Side-chain chemistry at the interface of a minibinder and a sulfur carrier protein

A binder at this site must cover exposed aromatic and methionine side chains while accommodating the amides, charges and backbone groups beside them. Burying the former is generally favorable, whereas taking water from the latter costs energy unless another partner is supplied. The target is the molybdopterin synthase sulfur carrier subunit from Gammaproteobacteria, and the binder is a helical protein of 87 residues. All structures and binding effects described here are computed, and however reasonable they seem, none has been measured.

Target sequence: MINIKVLFFANFRELLGCSSMSVELKANADIGDLCDAIKEKGENWSALFSNVQSNVKTDLQSKLMIAVNQEMTTLEYSLKNGDEVAFFPPVTGG

Starting binder: SMALFVAAMMAINSLSPRKLRKALRDVEENGGEVDPEIMKIARKRTRENLEAEGMGEGYSDKEIDRMIKKALRTKRKFLEKHLAANQ

This is the structural model for those sequences.
């Protein structure tokens, strides 16, 4: 099992009512698996990730950005124990 | 710190397309020296983003500039990974 520190910023922090949480996943889990685990926490959590799935093709349609250990990544990134994952919006969308 | 990185990333994402393209080019050239006008804008917006998150810990201009450059390199690396699919 691996432990991931998840951070939420801006309107995501406000919407969810928390700035961070710890998530335990199986070894070799990817960011998609992390998102699935977070979705199970409730409807507000699940709604947060709906746009990520719909914007896999381009980041211009995404209202959600994901960083791991201060690097931008995709849903297929394999997580390691102790990784920090941040979810945040583009401030002005471009 | 992740908070500083996110603040810087949101700041560079708020730049006009022309300014962002220039900053991305500059960070890879001339030893990573970015147009001072663009850095001034990005630094101001990074501080605004930090304050909005309640991160009252003081960051020097040097620390913020370093993180802005890191955010630019990170964004460039991410775009390069996906640019091959768009060529």
């Amino acid at each position: 099992m691996i432990n991931i520190k998840v951070l939420f910023f801006a309107n995501f922090r406000e919407l969810l009512g928390c700035s961070s949480m710890s998530v335990e996943l199986k070894a070799n889990a990817d960011i998609g698996d992390l998102c699935d685990a977070i979705k199970e926490k409730g409807e507000n959590w699940s709604a947060l990730f709906s746009n990520v799935q719909s914007n896999v093709k381009t980041d211009l349609q995404s209202k959600l950005m994901i960083a791991v250990n201060q690097e931008m990544t995709t849903l297929e990134y394999s997580l390691k124990n102790g990784d920090e994952v941040a979810f945040f919006p583009p401030v002005t969308g471009g | 710190s992740m908070a500083l990185f996110v603040a810087a990333m949101m700041a560079i994402n708020s730049l006009s397309p022309r300014k962002l393209r220039k900053a991305l080019r500059d960070v890879e050239e001339n030893g990573g020296e970015v147009d001072p006008e663009i850095m001034k804008i990005a630094r101001k917006r990074t501080r605004e983003n930090l304050e909005a998150e309640g991160m009252g810990e003081g960051y020097s201009d040097k620390e913020i500039d370093r993180m802005i450059k890191k955010a630019l390199r990170t964004k460039r690396k991410f775009l390069e990974k996906h640019l091959a699919a768009n060529q």

Each variant is built on the incumbent, the best design so far, and compared with it. Substitutions always refer to the binder.

The first variant is K77R/E80K, in helix 4, where Lys77 forms a salt bridge with the target's Glu71 and Glu80 has no lasting contact. It ranks about the same as the starting design. Arg77 keeps the bridge and Lys80 finds no partner, suggesting that either cation can serve Glu71.

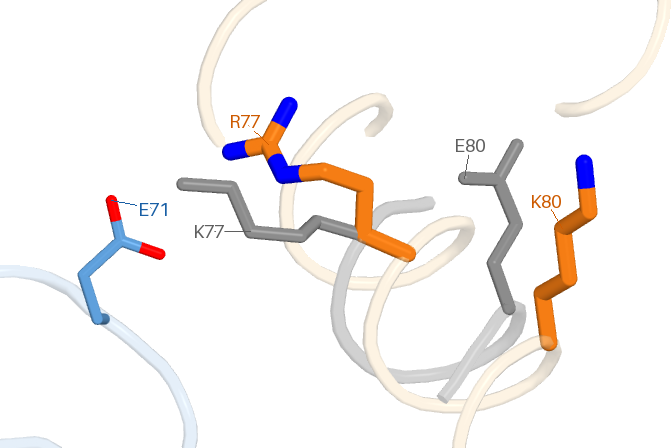
K77R/E80K near the target's Glu71, with old side chains in gray, new ones in orange and target residues in blue. Throughout, dashed lines are the polar contacts of just the one model drawn; the text goes by what most predictions agree on, which may be fewer bonds.

M10Q replaces a helix 1 methionine that rests against the target's Phe88, Pro89 and Val91. Predicted affinity is essentially unchanged. Glutamine still touches Phe88 and Val91 and hydrogen-bonds to the Pro89 backbone, which may offset the loss of nonpolar surface.

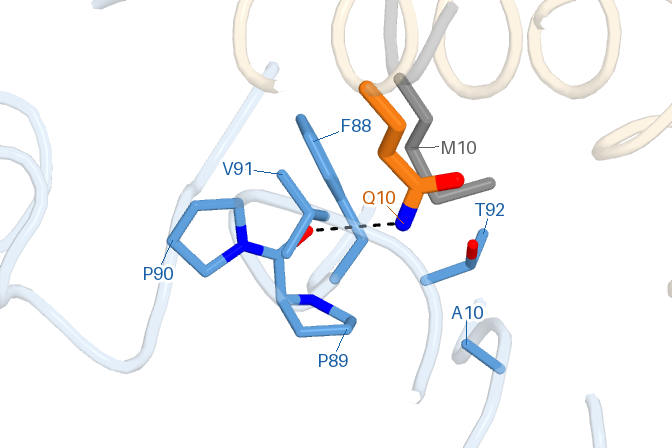
M10Q with the target's Phe88, Pro89 and Val91.

N13D/E53R/M55S/K77E changes several charges. Besides the Lys77 bridge, it involves Glu53 in helix 3, which touches the target's Phe9, hydrogen-bonds to the Ala10 backbone and pairs with Arg13. Binder Asn13 only grazes the target's Met65, and Met55 has no partner. The variant underperforms in silico. Asp13 reaches Val91 and Arg53 bonds to the Phe8 backbone, but both salt bridges vanish. Placing like charges near Arg13 and Glu71 is a likely cause, although neither reversal is isolated.

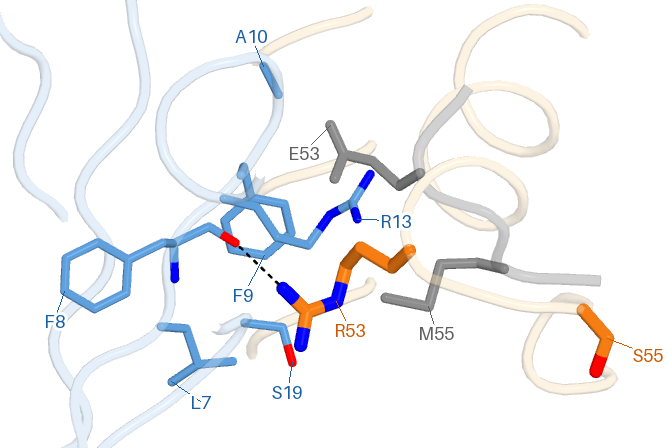
E53R/M55S with the target's Phe8, Phe9, Ala10 and Arg13.

In V6W/M9I, the outgoing helix 1 residues both touch the target's Phe88, with Val6 also meeting Phe9 and Met9 meeting Met72. This pair ranks worse. Both replacements keep those partners and Trp6 adds Ala10, but the binder shifts and its Met2 leaves Phe9. The indole may be too bulky here, though branching at Ile9 could also contribute.

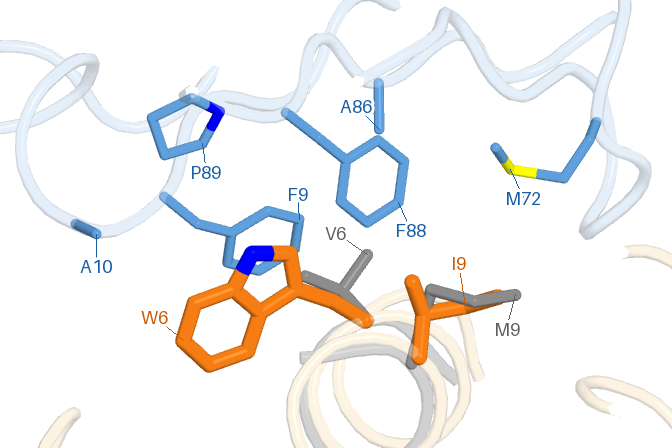
V6W/M9I among the target's Phe9, Ala10, Met72 and Phe88.

K70I exchanges a helix 4 lysine that lies against the target's Gln70 and hydrogen-bonds to it. Predicted affinity falls. Isoleucine makes no stable contact, and binder Met2 again loses the target's Phe9. Position 70 appears to need the reach and hydrogen-bond donor that lysine supplies.

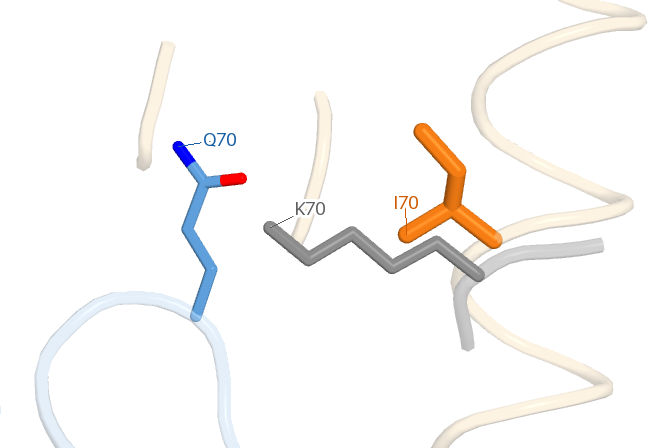
K70I beside the target's Gln70.

F5N/M9W/S14V/E53N alters Phe5, which leans on the target's Gln70, together with Met9 over Met72 and Phe88, the noncontacting Ser14, and Glu53, the partner of Arg13. The variant ranks far worse. No binding arrangement is predicted with confidence, so contacts cannot explain the result or assign it to any one substitution.

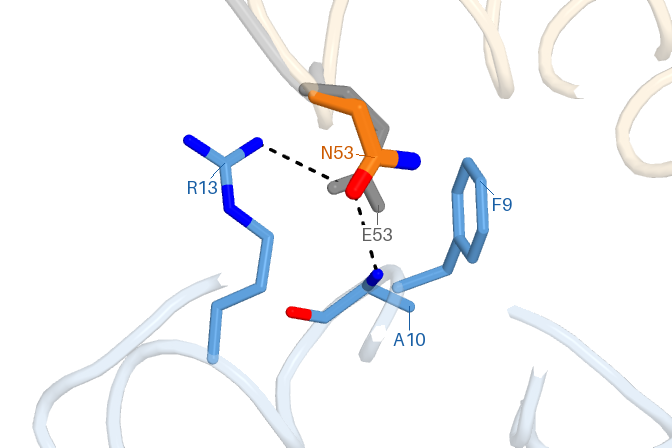
E53N with the target's Phe9, Ala10 and Arg13.

F5S/M67N replaces two neighbors of the target's Gln70: Phe5, in direct contact, and Met67 of helix 4, which only brushes it. In silico, it underperforms the incumbent. Ser5 gains a hydrogen bond to Gln70, Asn67 has no partner, and binder Met9 moves from Met72 toward Ala67 and Gln70. The new bond apparently does not repay the loss of these large nonpolar side chains.

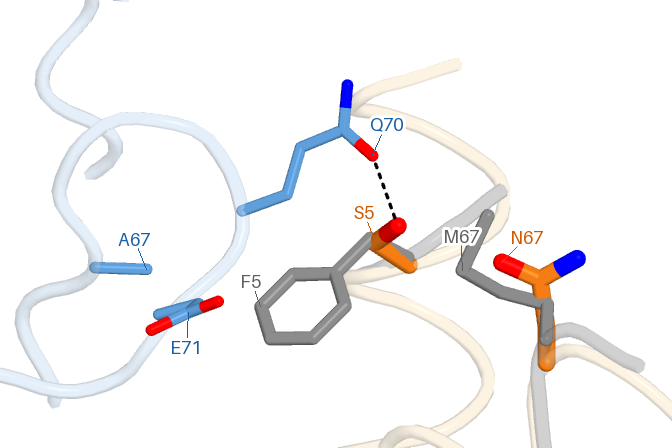
F5S/M67N near the target's Ala67, Gln70 and Glu71.

K44E/T74N combines a helix 3 position that has no target contact with Thr74 of helix 4, which sits against the target's Glu71 and Met72. Predicted affinity rises, and this variant becomes the incumbent. Asn74 keeps both contacts and adds a hydrogen bond to the Met72 backbone. That bond may help, but an indirect effect of Glu44, still without a partner, cannot be excluded.

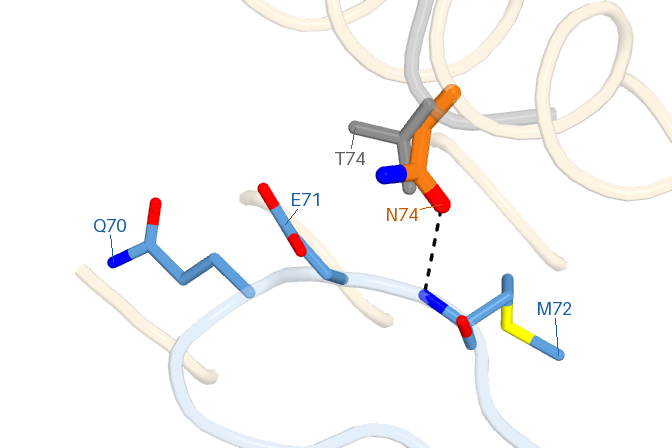
T74N with the target's Gln70, Glu71 and Met72.

F5D/N74Q acts on that asparagine and on Phe5, which now touches the target's Ala67 as well as Gln70. It ranks far below the incumbent. Asp5 retains only Gln70, while Gln74 gives up Met72 and bonds to the Gln70 backbone. Partly burying a carboxylate in place of a ring is probably costly, and losing Met72 may add to the penalty.

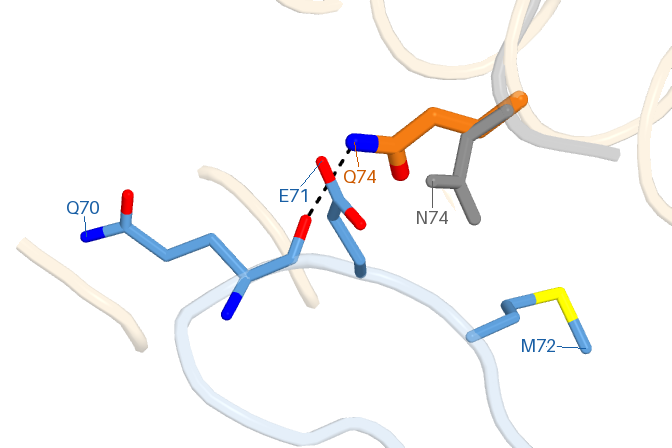
N74Q with the target's Gln70, Glu71 and Met72.

M9Y changes only the methionine that meets the target's Met72 and Phe88. It outperforms the incumbent in silico and is carried forward. Tyrosine has the same partners, while binder Phe5 gains Met72 and Asn74 gains a bond to the Gln70 backbone. A ring of this size plausibly fits well between sulfur and aromatic neighbors. The earlier tryptophan variant, with its other substitutions, leaves open whether a larger ring could fit.

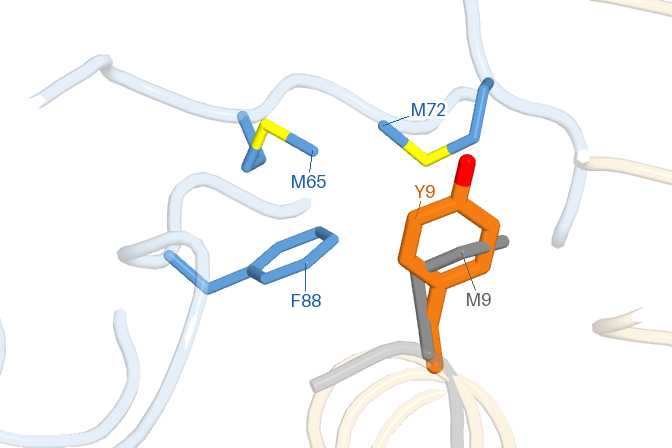
M9Y among the target's Met65, Met72 and Phe88.

K77R is now made alone, at the lysine paired with the target's Glu71. The ranking holds level, and the incumbent stays. The salt bridge persists, again implying that charge matters more than the choice of cation.

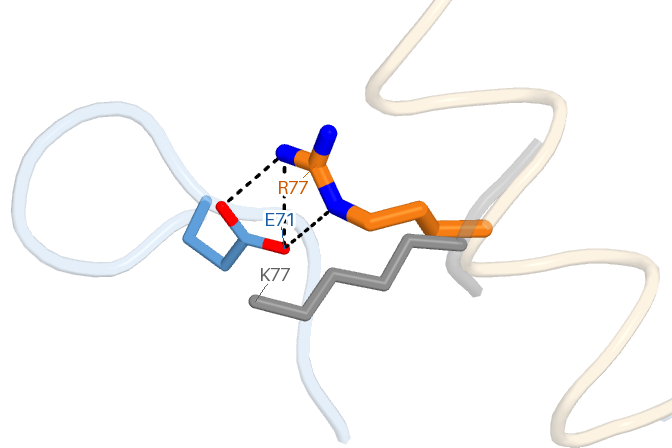
K77R facing the target's Glu71.

Y9M/N13Q/A42V/K70R replaces the tyrosine over the target's Met72 and Phe88, the noncontacting Ala42, and two hydrogen-bonding residues: Asn13, now linked to the Pro90 backbone, and Lys70, linked to Gln70. Predicted affinity is lower. Arg70 keeps its bond, but Gln13 loses the one to Pro90, and the neighboring contacts gained with tyrosine disappear. Undoing M9Y probably explains at least part of the decline.

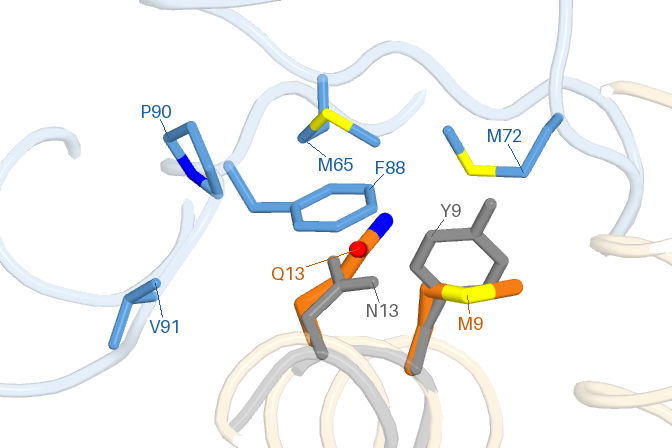
Y9M/N13Q with the target's Met72, Phe88 and Pro90.

E28A/N74V/K77R/A85L includes two residues with no target partner, Glu28 and Ala85. Of the others, Lys77 pairs with the target's Glu71, and Asn74 touches Glu71 and Met72 while bonding to the Gln70 and Met72 backbones. The variant ranks better and takes over as incumbent. Val74 keeps the packing without those hydrogen bonds, so they are evidently dispensable. Since K77R alone was neutral, a compact nonpolar fit at position 74 is a plausible explanation, but Ala28 and Leu85 could help indirectly by favoring helix formation.

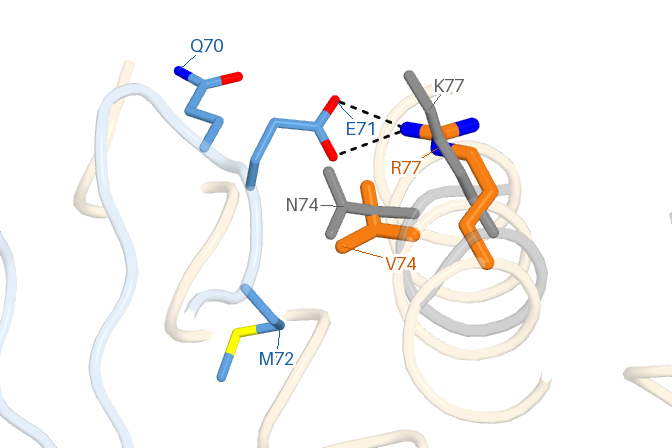
N74V/K77R with the target's Gln70, Glu71 and Met72.

P17E/A84G alters residues in helices 2 and 4, neither in steady contact with the target. Predicted affinity shows little change, and the pair is not kept. The new residues also lack partners, and an added contact between binder His82 and the target's Thr74 brings no evident benefit.

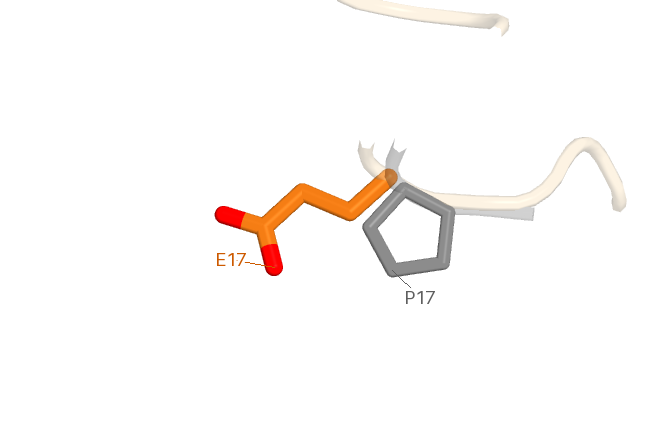
P17E, with no target residue near enough to draw.

P17E by itself replaces the same noncontacting proline. It performs on a par with the incumbent in silico, as might be expected of a glutamate that also stays clear of the target.

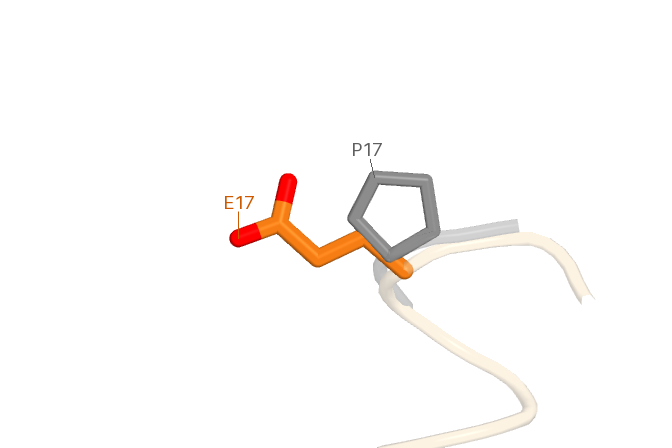
P17E as a single substitution, with no target residue within drawing range.

V6P/N13A returns to helix 1, where Val6 meets the target's Phe9 and Phe88 and Asn13 bonds to the Pro90 backbone. Predicted affinity is much lower. Pro6 still touches both rings, but Ala13 cannot make the side-chain bond, binder Ser1 loses its link to Gln70, and Met2 leaves Phe9 and Asn69. Proline lacks a backbone NH and may distort the start of the helix, compounding the loss at position 13.

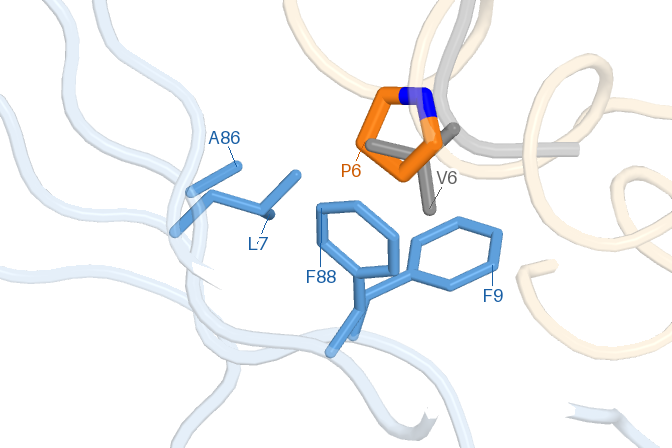
V6P with the target's Leu7, Phe9, Ala86 and Phe88.

S1V/F78N changes the terminal serine, whose backbone bonds to the target's Gln70, and Phe78 of helix 4, which covers Thr58, Met72 and Thr73. It underperforms by a wide margin in silico. Val1 merely skims Gln70, and Asn78 retains only a faint contact with Met72. Removing the broad aromatic face is a likely cause, though the terminal bond is lost at the same time.

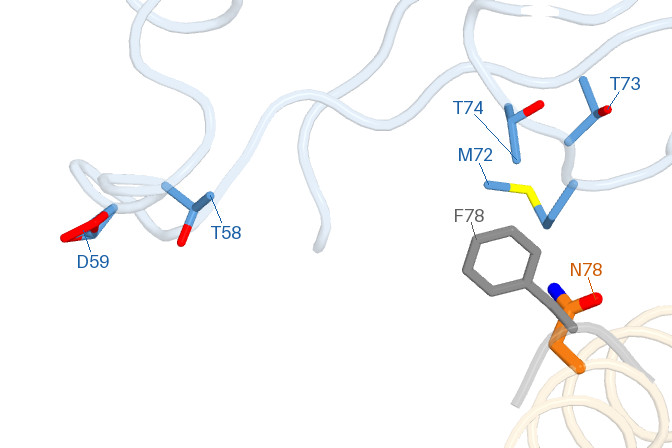
F78N near the target's Thr58, Met72 and Thr73.

The best design overall carries M9Y/E28A/K44E/T74V/K77R/A85L relative to the start. It ranks far better than the starting binder, and its interface is predicted with confidence.

Final binder: SMALFVAAYMAINSLSPRKLRKALRDVAENGGEVDPEIMKIARERTRENLEAEGMGEGYSDKEIDRMIKKALRVKRRFLEKHLALNQ

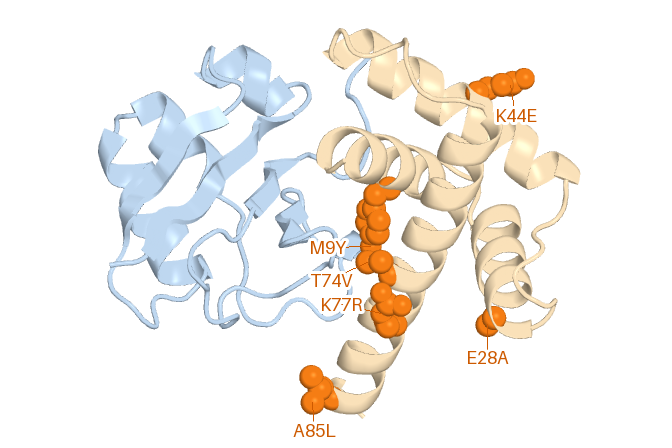
The final complex, with the target in pale blue, the binder in pale orange and side chains that differ from the start as orange spheres.

The predictions favor a binder that covers the target's Phe9, Phe88 and Met72 with well-fitted nonpolar groups. Helix 1 supplies Met2, an aromatic ring at position 5, a small side chain such as valine at 6, and tyrosine at 9, the only individually demonstrated gain. Position 10 accepts methionine or glutamine. Helix 4 adds compact Val74 and aromatic Phe78 over Met72.

Around this center, the favored polar partners are binder Glu53 for the target's Arg13, lysine or arginine at 77 for Glu71, a long donor such as Lys70 for Gln70, and Asn13 for the Pro90 backbone. The models argue against isoleucine at 70. On the less certain evidence of combined substitutions, they also disfavor charge reversal at 53 or 77, tryptophan or proline at 6, and small polar residues in place of Phe5 or Phe78.